# Recognition of a bacterial sorting domain by a nanobody: substitutions at the CDR1, CDR2 and CDR3 contacts

## The target and its site

The target is the T9SS type A sorting domain-containing protein from Chitinophagaceae, possibly one domain of a longer chain. Domains of this kind typically mark proteins for export through the bacterial type IX secretion system.

Target sequence: MVKVVRFYPNPASSFINFEFKETRLADFSFKVFNFIGKKVLEINNLTPRTVVNLNDYFRGVYIFQLTDRSGKVVESGKFQVVK

The binder is a nanobody of 126 residues, numbered sequentially along the chain shown rather than by an antibody scheme.

Starting design: QVQLVESGGGLVQAGGSLRLSCAVSGRTFSKYVIGWFRQAPGKEREFVAGINLSMDVSYVADSAKGRFTISRDNAKNSVYLQMDSLKPEDTALYYCAAVRPGSKAGGSLEDSFDYWGQGTQVTVSS

Modelled complex:
């Protein structure tokens, strides 16, 4: 299994980087959910790297999902926000 | 509507182990977010561990990290808190709680939990 999403740091405090090892980024979208399942980020026009500011995020666990055009989750993972 | 029934509390010596159970009644067990909270006398209630059953993701608070494990048994509609290496400071009333499906996120994590059990006492002697 080839991982497309690199993310760092983890745990993260003020920011987190998401890097996408995929040549056809237009075919995918990226979402982040808080622990209770509410979507807190959605990116439909991916670039190879995105930095997300976490200052307004509560500490805790977050789940990311990379989905294809059909809505199928092709990769997921979790990261922790610390303060 | 959902009902939460805790069990498994008791008296244990420091260094010992206990497993708490939270039986979740009602439809749609796998759609809940279940959390364990605890409250010691004179202290504010604090989050201990939680599991998002629909996303199959769990989280353990720093105070319990490495010592407590949260898990599920779908056949019994139950969530478990395995507590190892118990310390006297773990003494508290432990509550199981659930987030209402479709609950609005915002504020503190505890504010998202709408359904609460009666609690089960854990006492750790030195």
């Amino acid at each position: 299994m080839v991982k497309v999403v690199r993310f760092y740091p983890n745990p993260a405090s003020s920011f987190i980087n998401f890097e996408f090892k995929e040549t056809r980024l237009a075919d995918f979208s990226f979402k982040v959910f808080n622990f209770i399942g509410k979507k807190v980020l959605e990116i439909n026009n991916l670039t190879p790297r995105t930095v997300v500011n976490l200052n307004d995020y509560f500490r805790g666990v977050y789940i990311f999902q990379l989905t294809d055009r059909s809505g199928k989750v092709v990769e997921s993972g979790k990261f922790q926000v610390v303060k | 509507q959902v009902q939460l029934v805790e069990s498994g509390g008791g008296l244990v010596q420091a260094g010992g182990s206990l497993r708490l159970s939270c039986a979740v009644s009602g439809r749609t067990f796998s759609k809940y977010v279940i959390g364990w909270f605890r409250q010691a006398p004179g202290k504010e209630r604090e989050f201990v561990a939680g599991i998002n059953l629909s996303m199959d993701v769990s989280y353990v608070a720093d105070s319990a990290k490495g010592r407590f494990t949260i898990s599920r048994d779908n056949a019994k509609n139950s969530v478990y808190l395995q507590m190892d290496s118990l310390k006297p400071e773990d003494t508290a009333l432990y509550y199981c709680a659930a987030v209402r499906p479709g609950s609005k996120a915002g504020g503190s994590l505890e504010d998202s939990f709408d359904y609460w059990g009666q609690g089960t006492q854990v006492t750790v002697s030195s």

The structures and binding outcomes here are all computed; none has been measured.

In the starting model, the nanobody meets a largely hydrophobic surface with polar residues at its margins. From CDR2, Met55 packs against the target's Phe33 and Ile63, Val57 against Ile63, and Tyr59 against Phe35, Gly60, Val61 and Gln80. The side chain of Asn52 hydrogen-bonds to the backbone of target Phe35. Val33 in CDR1 covers target Phe35 and Ile36, while Ala105 and Ser112 in CDR3 also rest on Ile36. This design is the first template; each mutant is compared with the best design so far.

## CDR1 and the CDR3 loop

The first mutant combines alanine in place of Val33 with leucine in place of Ala105. Val33 sits on the target's Phe35 and Ile36, and Ala105 on Ile36. Relative to the template, the pair is predicted to make the interaction with the target weaker. The template is kept. Neither new side chain is placed reliably, so the contacts cannot explain the result; alanine's smaller hydrophobic surface at position 33 may contribute.

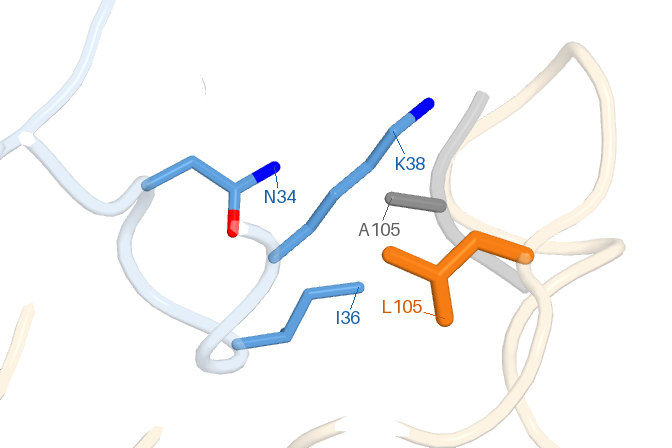
Leucine in place of Ala105, near target residues Asn34, Ile36 and Lys38; the old side chain is gray, the new one orange and the target's residues blue. Each close-up shows one of several predicted models, with close polar atoms joined by dashes; the text counts only contacts that most of the models share.

The next mutant has proline in place of Gly107, a CDR3 residue that makes only slight contact with target Phe58. Carrying this substitution, the binder is probably no different from the template, which stays in place. Pro107 touches Phe58 just as lightly, though Ala105 loses its packing on Ile36. The small role of position 107 at the interface may explain the neutral result.

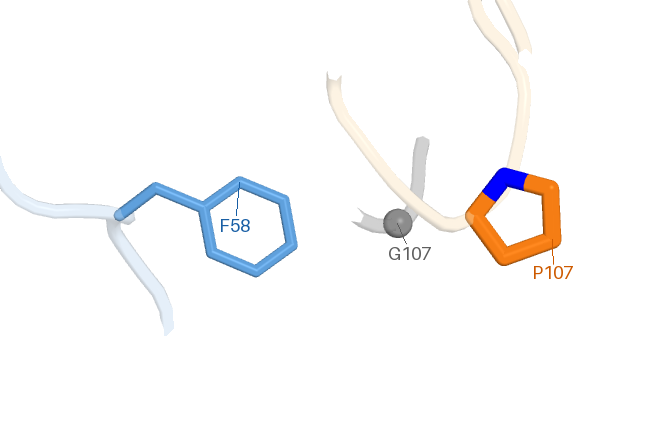
Proline in place of Gly107, with target residue Phe58.

## The CDR2 patch

Here leucine in place of Ile51 is combined with phenylalanine in place of Met55. Ile51 only grazes target Phe35, whereas Met55 packs against Phe33 and Ile63. Our model suggests that the pair greatly enhances recognition of the target, and this mutant becomes the template. Phe55 keeps both of methionine's contacts and adds Gln65; Leu51 still only grazes Phe35. Elsewhere, Asn52 now packs on Phe35 and Val57 on Lys78. The broad aromatic ring at position 55 probably suits this hydrophobic patch, although the two substitutions are not separated.

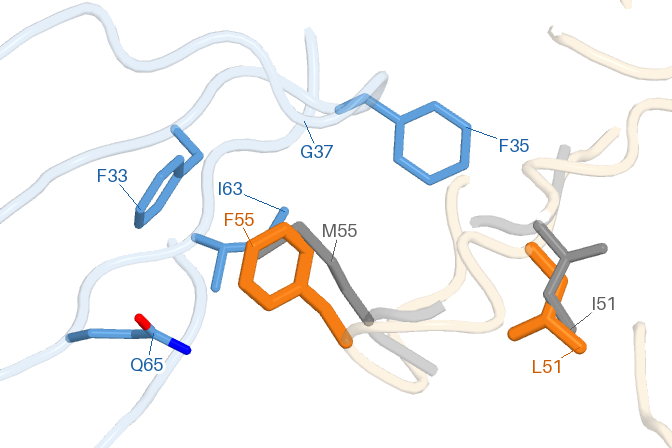
Phenylalanine in place of Met55 and leucine in place of Ile51, with target residues Phe33, Phe35, Gly37, Ile63 and Gln65.

Another mutant pairs glycine in place of Tyr59 with phenylalanine in place of Leu109. Tyr59 packs on the target's Phe35, Gly60 and Val61; Leu109, in CDR3, lightly touches Phe35 and Ile36. Relative to the template, the pair is predicted to make the interaction much weaker, so the template stands. No dependable contacts can be read for either new residue. Glycine has no side chain to replace the tyrosine's packing, a likely part of the loss.

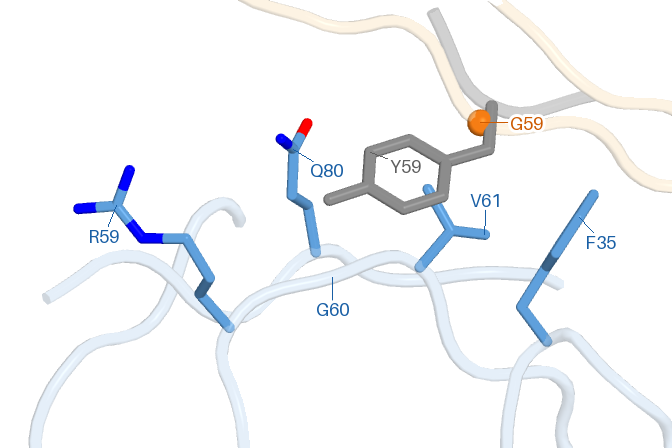
Glycine in place of Tyr59, with the mutant laid onto the earlier design's pose and target residues Phe35, Arg59, Gly60, Val61 and Gln80 drawn.

Glutamine in place of Val33 is then tried together with asparagine in place of Ser58. Val33 packs on target Phe35 and Ile36, and the backbone of Ser58 hydrogen-bonds to Lys78. Carrying both substitutions, the binder is probably a much weaker one than the template, which is retained. The new contacts are not resolved with confidence. Glutamine's polar side chain is likely a poor match for the hydrophobic surface that valine covers, but asparagine's share is unknown.

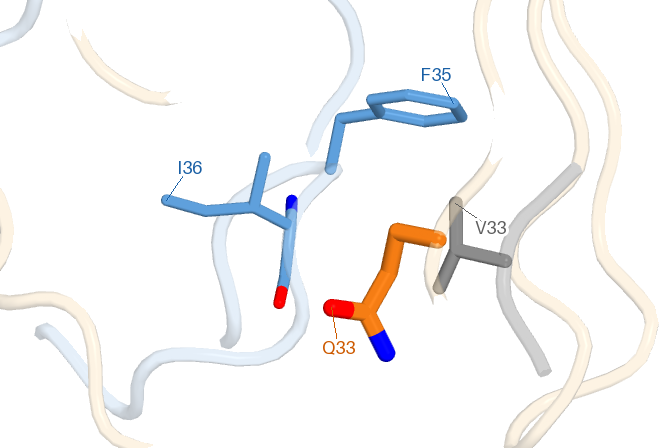
Glutamine in place of Val33, with target residues Phe35 and Ile36.

The following mutant places methionine in place of Phe55 and asparagine in place of Tyr59. Phe55 packs on the target's Phe33, Ile63 and Gln65, and Tyr59 on Phe35, Gly60 and Val61. Our model suggests that the pair severely hinders recognition of the target, and the template does not change. The model offers no trustworthy placement for either replacement. Both substitutions remove an aromatic ring from the interface, which may account for the drop, though not for how it divides between them.

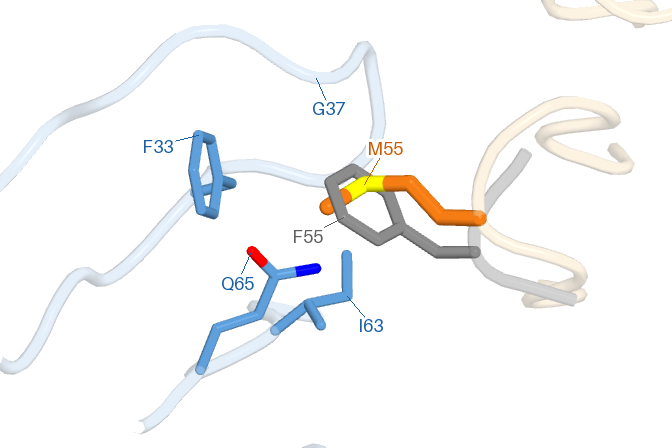
Methionine in place of Phe55, with target residues Phe33, Gly37, Ile63 and Gln65.

## CDR3 around target Ile36

Glycine in place of Pro101 changes a CDR3 residue that has no steady contact with the target. Relative to the template, this substitution is predicted to make the interaction stronger, and the mutant becomes the template. Gly101 itself only brushes Ile36, but the neighboring Gly102 gains a backbone-to-backbone hydrogen bond with that residue, and Leu109 and Phe113 now pack on it. Glycine is more flexible than proline, which may let the loop settle more closely against the target.

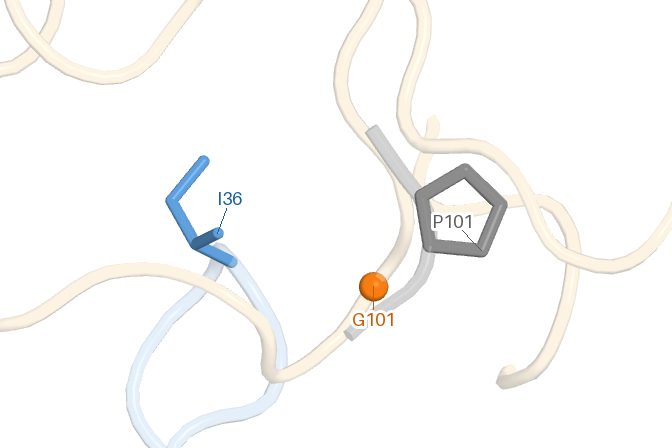
Glycine in place of Pro101, with the old binder laid onto the new pose and target residue Ile36 drawn.

Leucine in place of Phe113 alters one of the side chains resting on Ile36. With it, the binder is probably a much weaker one than the template, which is kept. Leu113 has no steady contact with the target. Leu109 gains packing on Phe35, but Phe55 loses Gln65, Lys65 loses a hydrogen bond to Gln80, and Val99 loses Ile36. The smaller, non-aromatic leucine probably cannot replace the phenylalanine's surface.

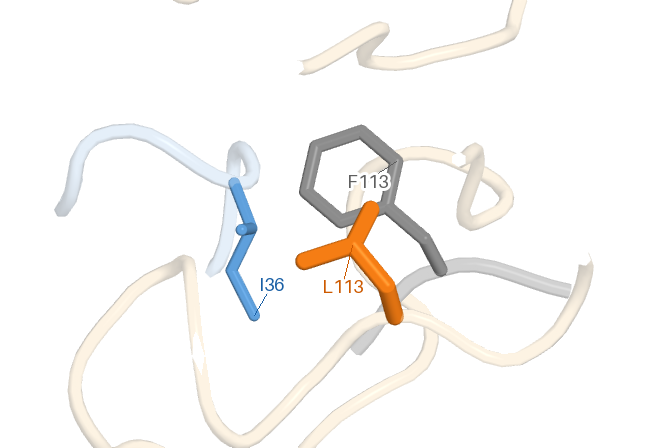
Leucine in place of Phe113, with target residue Ile36.

Threonine in place of Gly102 falls at the residue whose backbone hydrogen-bonds to the backbone of Ile36. Our model suggests that this substitution hinders recognition of the target; the template stands. The hydrogen bond disappears, leaving Thr102 in slight contact with Ile36 and Lys38, and neither Leu109 nor Phe113 packs on Ile36 any longer. A side chain where glycine has none may keep the loop from approaching as closely.

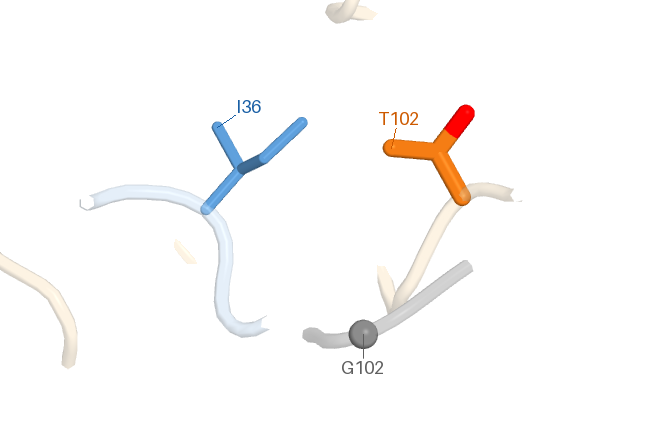
Threonine in place of Gly102, with the old binder laid onto the new pose and target residue Ile36 drawn.

The next mutant joins leucine in place of Val57 with valine in place of Phe113. Val57 packs on target Ile63 and Lys78, and Phe113 on Ile36. Relative to the template, the pair is predicted to make the interaction much weaker, and the template remains. Neither replacement has a confident position. Valine offers less surface than phenylalanine at position 113, a plausible contributor, while the effect of leucine at 57 cannot be singled out.

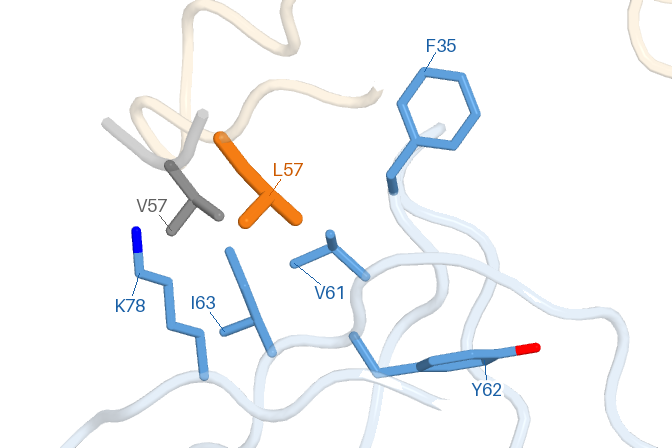
Leucine in place of Val57, with target residues Phe35, Val61, Tyr62, Ile63 and Lys78.

Isoleucine in place of Phe55 is next combined with phenylalanine in place of Val99. Phe55 packs on the target's Phe33, Ile63 and Gln65, and Val99 on Ile36. Carrying the pair, the binder is probably far weaker than the template, which is unchanged. The new contacts remain uncertain. Isoleucine is hydrophobic but lacks the aromatic ring, so hydrophobicity alone may not be enough at position 55; the larger residue at 99 may also matter.

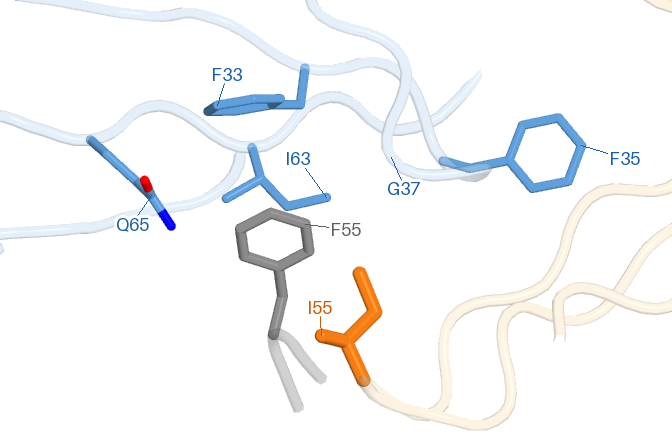
Isoleucine in place of Phe55, with target residues Phe33, Phe35, Gly37, Ile63 and Gln65.

## The CDR2 edge and the end of CDR3

Glutamate in place of Ser58 is paired with methionine in place of Ser112. The backbone of Ser58 hydrogen-bonds to target Lys78, and Ser112 packs on Ile36. Our model suggests that the two together enhance recognition of the target, and this mutant becomes the template. Glu58 keeps the backbone hydrogen bond and adds a salt bridge with Lys78; Met112 still packs on Ile36. The backbone of Lys104 gains a hydrogen bond to Asn34, while Leu109 loses Ile36. Opposite charges at position 58 are a likely benefit, but methionine's part is not isolated.

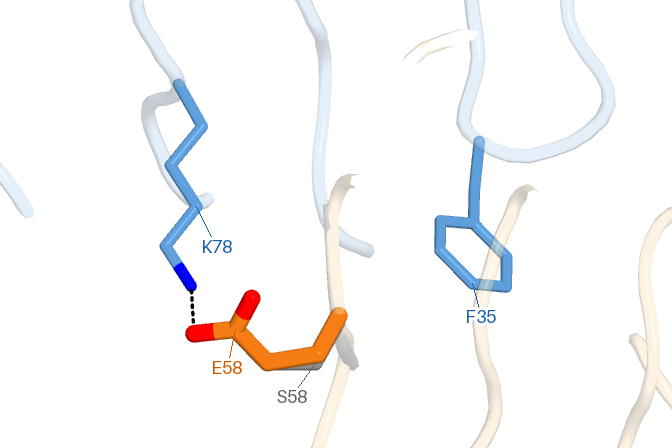
Glutamate in place of Ser58, with target residues Phe35 and Lys78.

A further mutant has serine in place of Phe55 and phenylalanine in place of Val57. Phe55 packs on Phe33, Ile63 and Gln65 of the target, and Val57 on Ile63 and Lys78. Relative to the template, the pair is predicted to make the interaction much weaker; the template is retained. The replacement side chains cannot be placed with assurance. Serine is small and polar, probably a poor substitute on a hydrophobic patch, whatever phenylalanine does at 57.

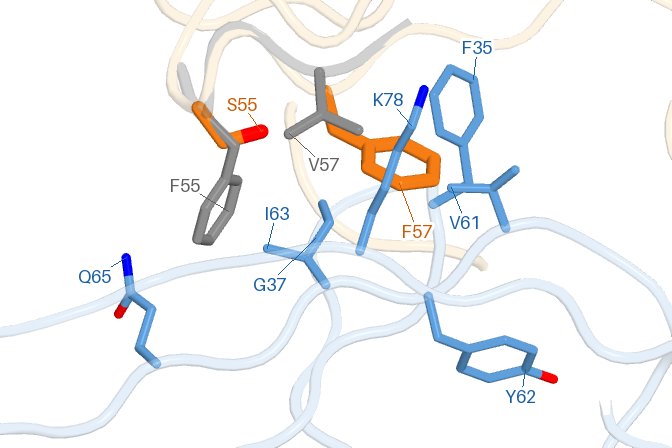
Phenylalanine in place of Val57 and serine in place of Phe55, with the mutant laid onto the earlier design's pose and target residues Phe35, Gly37, Val61, Tyr62, Ile63, Gln65 and Lys78 drawn.

Isoleucine in place of Gly50 then accompanies tyrosine in place of Phe113. Gly50 barely reaches target Phe35, while Phe113 packs on Ile36. With both substitutions, the binder is probably a much weaker one than the template, which stays. The model does not settle where either new residue lies. Isoleucine adds bulk where glycine had none, and tyrosine adds a polar group beside Ile36; either could be responsible.

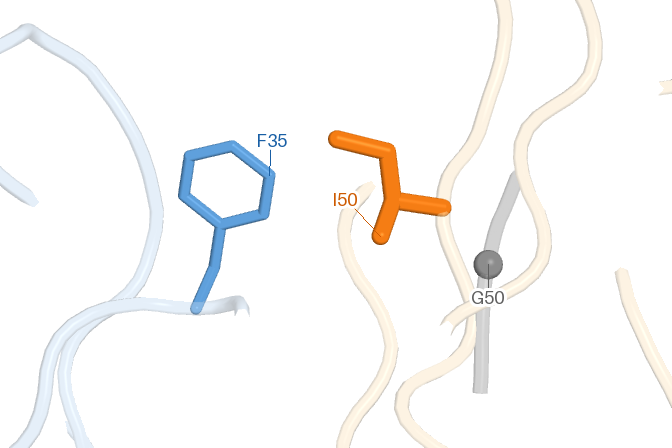
Isoleucine in place of Gly50, with target residue Phe35.

Leucine in place of Phe113 is tested again, now on the current template, where the phenylalanine still packs on Ile36. Our model suggests that the substitution hinders recognition of the target, though less severely than on the earlier template. No design is carried forward from it. Leu113 again lacks steady contact; Leu109 packs on Phe35 and Ile36 instead. That apparent compensation seems insufficient to replace the aromatic side chain.

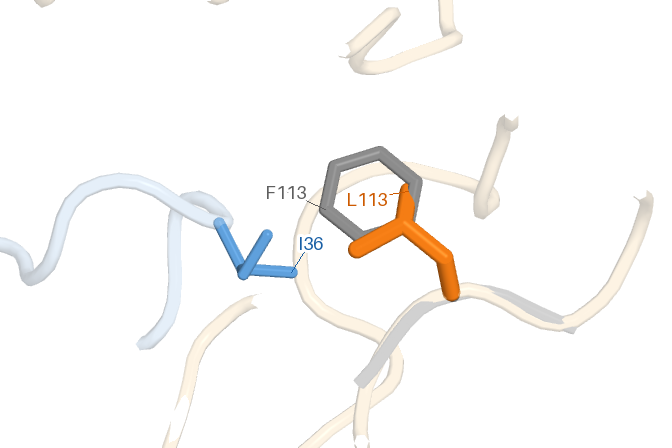
Leucine in place of Phe113, with target residue Ile36.

## Tyr59 and the neighboring contacts

Leucine in place of Tyr59 is combined with glutamate in place of Gly106. Tyr59 packs on the target's Phe35, Gly60 and Val61; Gly106 lightly touches Asn34 and Phe58. Relative to the template, the pair is predicted to make the interaction much weaker, so the template stands. Leu59 retains all three contacts, Val57 gains Val61, and Glu106 forms a salt bridge with Lys38. However, Phe55 loses Gln65, and Glu58 loses both its hydrogen bond and its salt bridge to Lys78. Those losses probably outweigh the new charge pair.

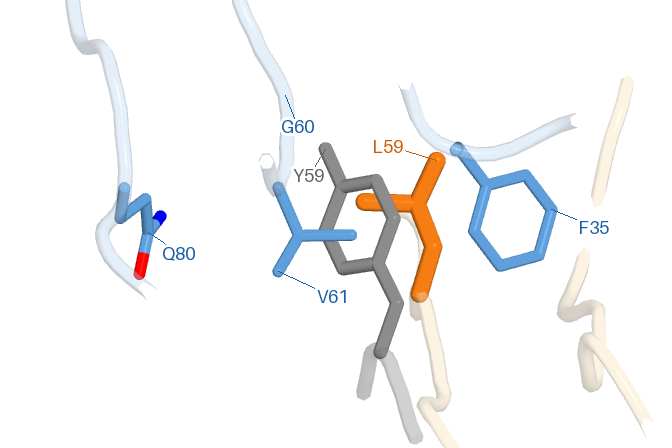
Leucine in place of Tyr59, with target residues Phe35, Gly60, Val61 and Gln80.

Phenylalanine in place of Tyr59 appears next alongside isoleucine in place of Gly101. Tyr59 has the same three packing partners, and Gly101 only brushes Ile36. Carrying this pair, the binder is probably much weaker than the template, which is kept. Phe59 preserves the tyrosine's contacts, Ile101 packs on Gly37, and Lys104 on Ile36. Against this, Phe55 loses Gln65, the backbone of Lys104 loses Asn34, and Phe113 loses Ile36. The bulkier residue at 101 may disturb the loop.

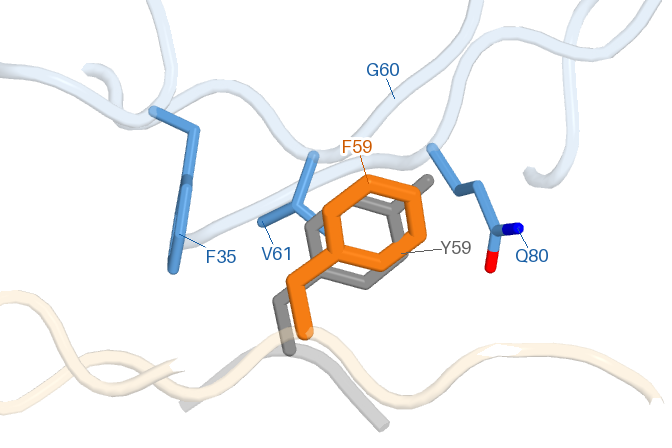
Phenylalanine in place of Tyr59, from the mutant that also carries isoleucine in place of Gly101, with target residues Phe35, Gly60, Val61 and Gln80.

Phenylalanine in place of Tyr59 is also tried alone, at the same contacts with Phe35, Gly60 and Val61. Our model suggests that it hinders recognition of the target, and the template is unchanged. Phe59 keeps all three contacts, so the packing does not explain the loss. The missing polar hydroxyl is the only chemical difference and may matter in a way these contacts do not show.

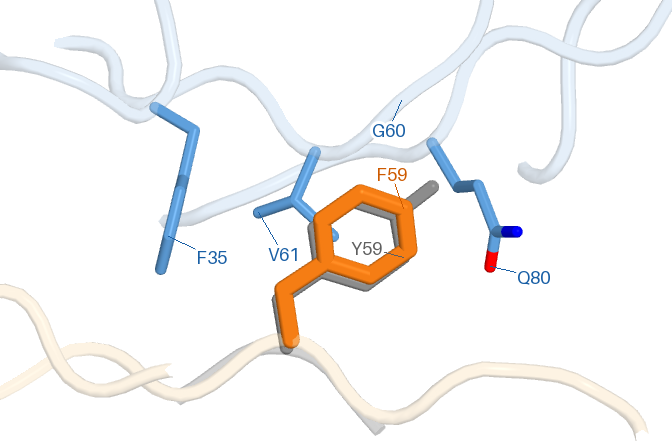
Phenylalanine in place of Tyr59 as the sole substitution, with target residues Phe35, Gly60, Val61 and Gln80.

## The best design

The best design is the mutant with Glu58 and Met112, which also carries Leu51, Phe55 and Gly101 from earlier templates. It is predicted to be a far stronger binder than the starting design.

Best design: QVQLVESGGGLVQAGGSLRLSCAVSGRTFSKYVIGWFRQAPGKEREFVAGLNLSFDVEYVADSAKGRFTISRDNAKNSVYLQMDSLKPEDTALYYCAAVRGGSKAGGSLEDMFDYWGQGTQVTVSS

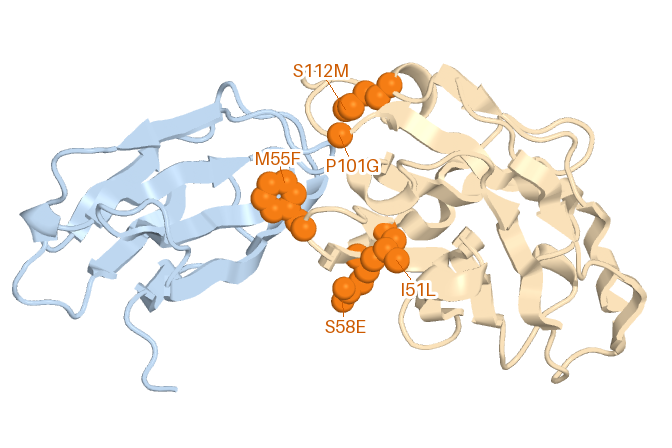
The whole complex, with the target in pale blue, the binder in pale orange and the side chains that differ from the start shown as orange spheres.

## What this target wants from a binder

The predictions favor a hydrophobic CDR2 surface with a charged edge. Position 55 appears to want phenylalanine against target Phe33, Ile63 and Gln65: methionine, isoleucine and serine all accompany large predicted losses, though always with a second substitution. Tyrosine is favored at 59, where even phenylalanine alone is predicted to be weaker. Valine is the best residue tried at 57, and glutamate at 58 offers a charge partner for Lys78, but neither effect is isolated. Asn52, never varied, supplies a side-chain hydrogen bond to the backbone of Phe35.

In CDR1, valine at 33 suits Phe35 and Ile36 better than alanine or glutamine appears to, again with companion changes clouding the comparison.

In CDR3, the predictions favor glycine at 101 and 102, and phenylalanine at 113 packed on Ile36. Proline at 101, threonine at 102 and leucine at 113 each fare worse in direct comparisons. Methionine at 112 is compatible with the best design, but its own contribution is unknown.

What to avoid, on these predictions, is trimming the aromatic side chains at 55, 59 and 113, adding bulk at 101 or 102, or counting on a new salt bridge to Lys38 to make up for contacts lost in CDR2.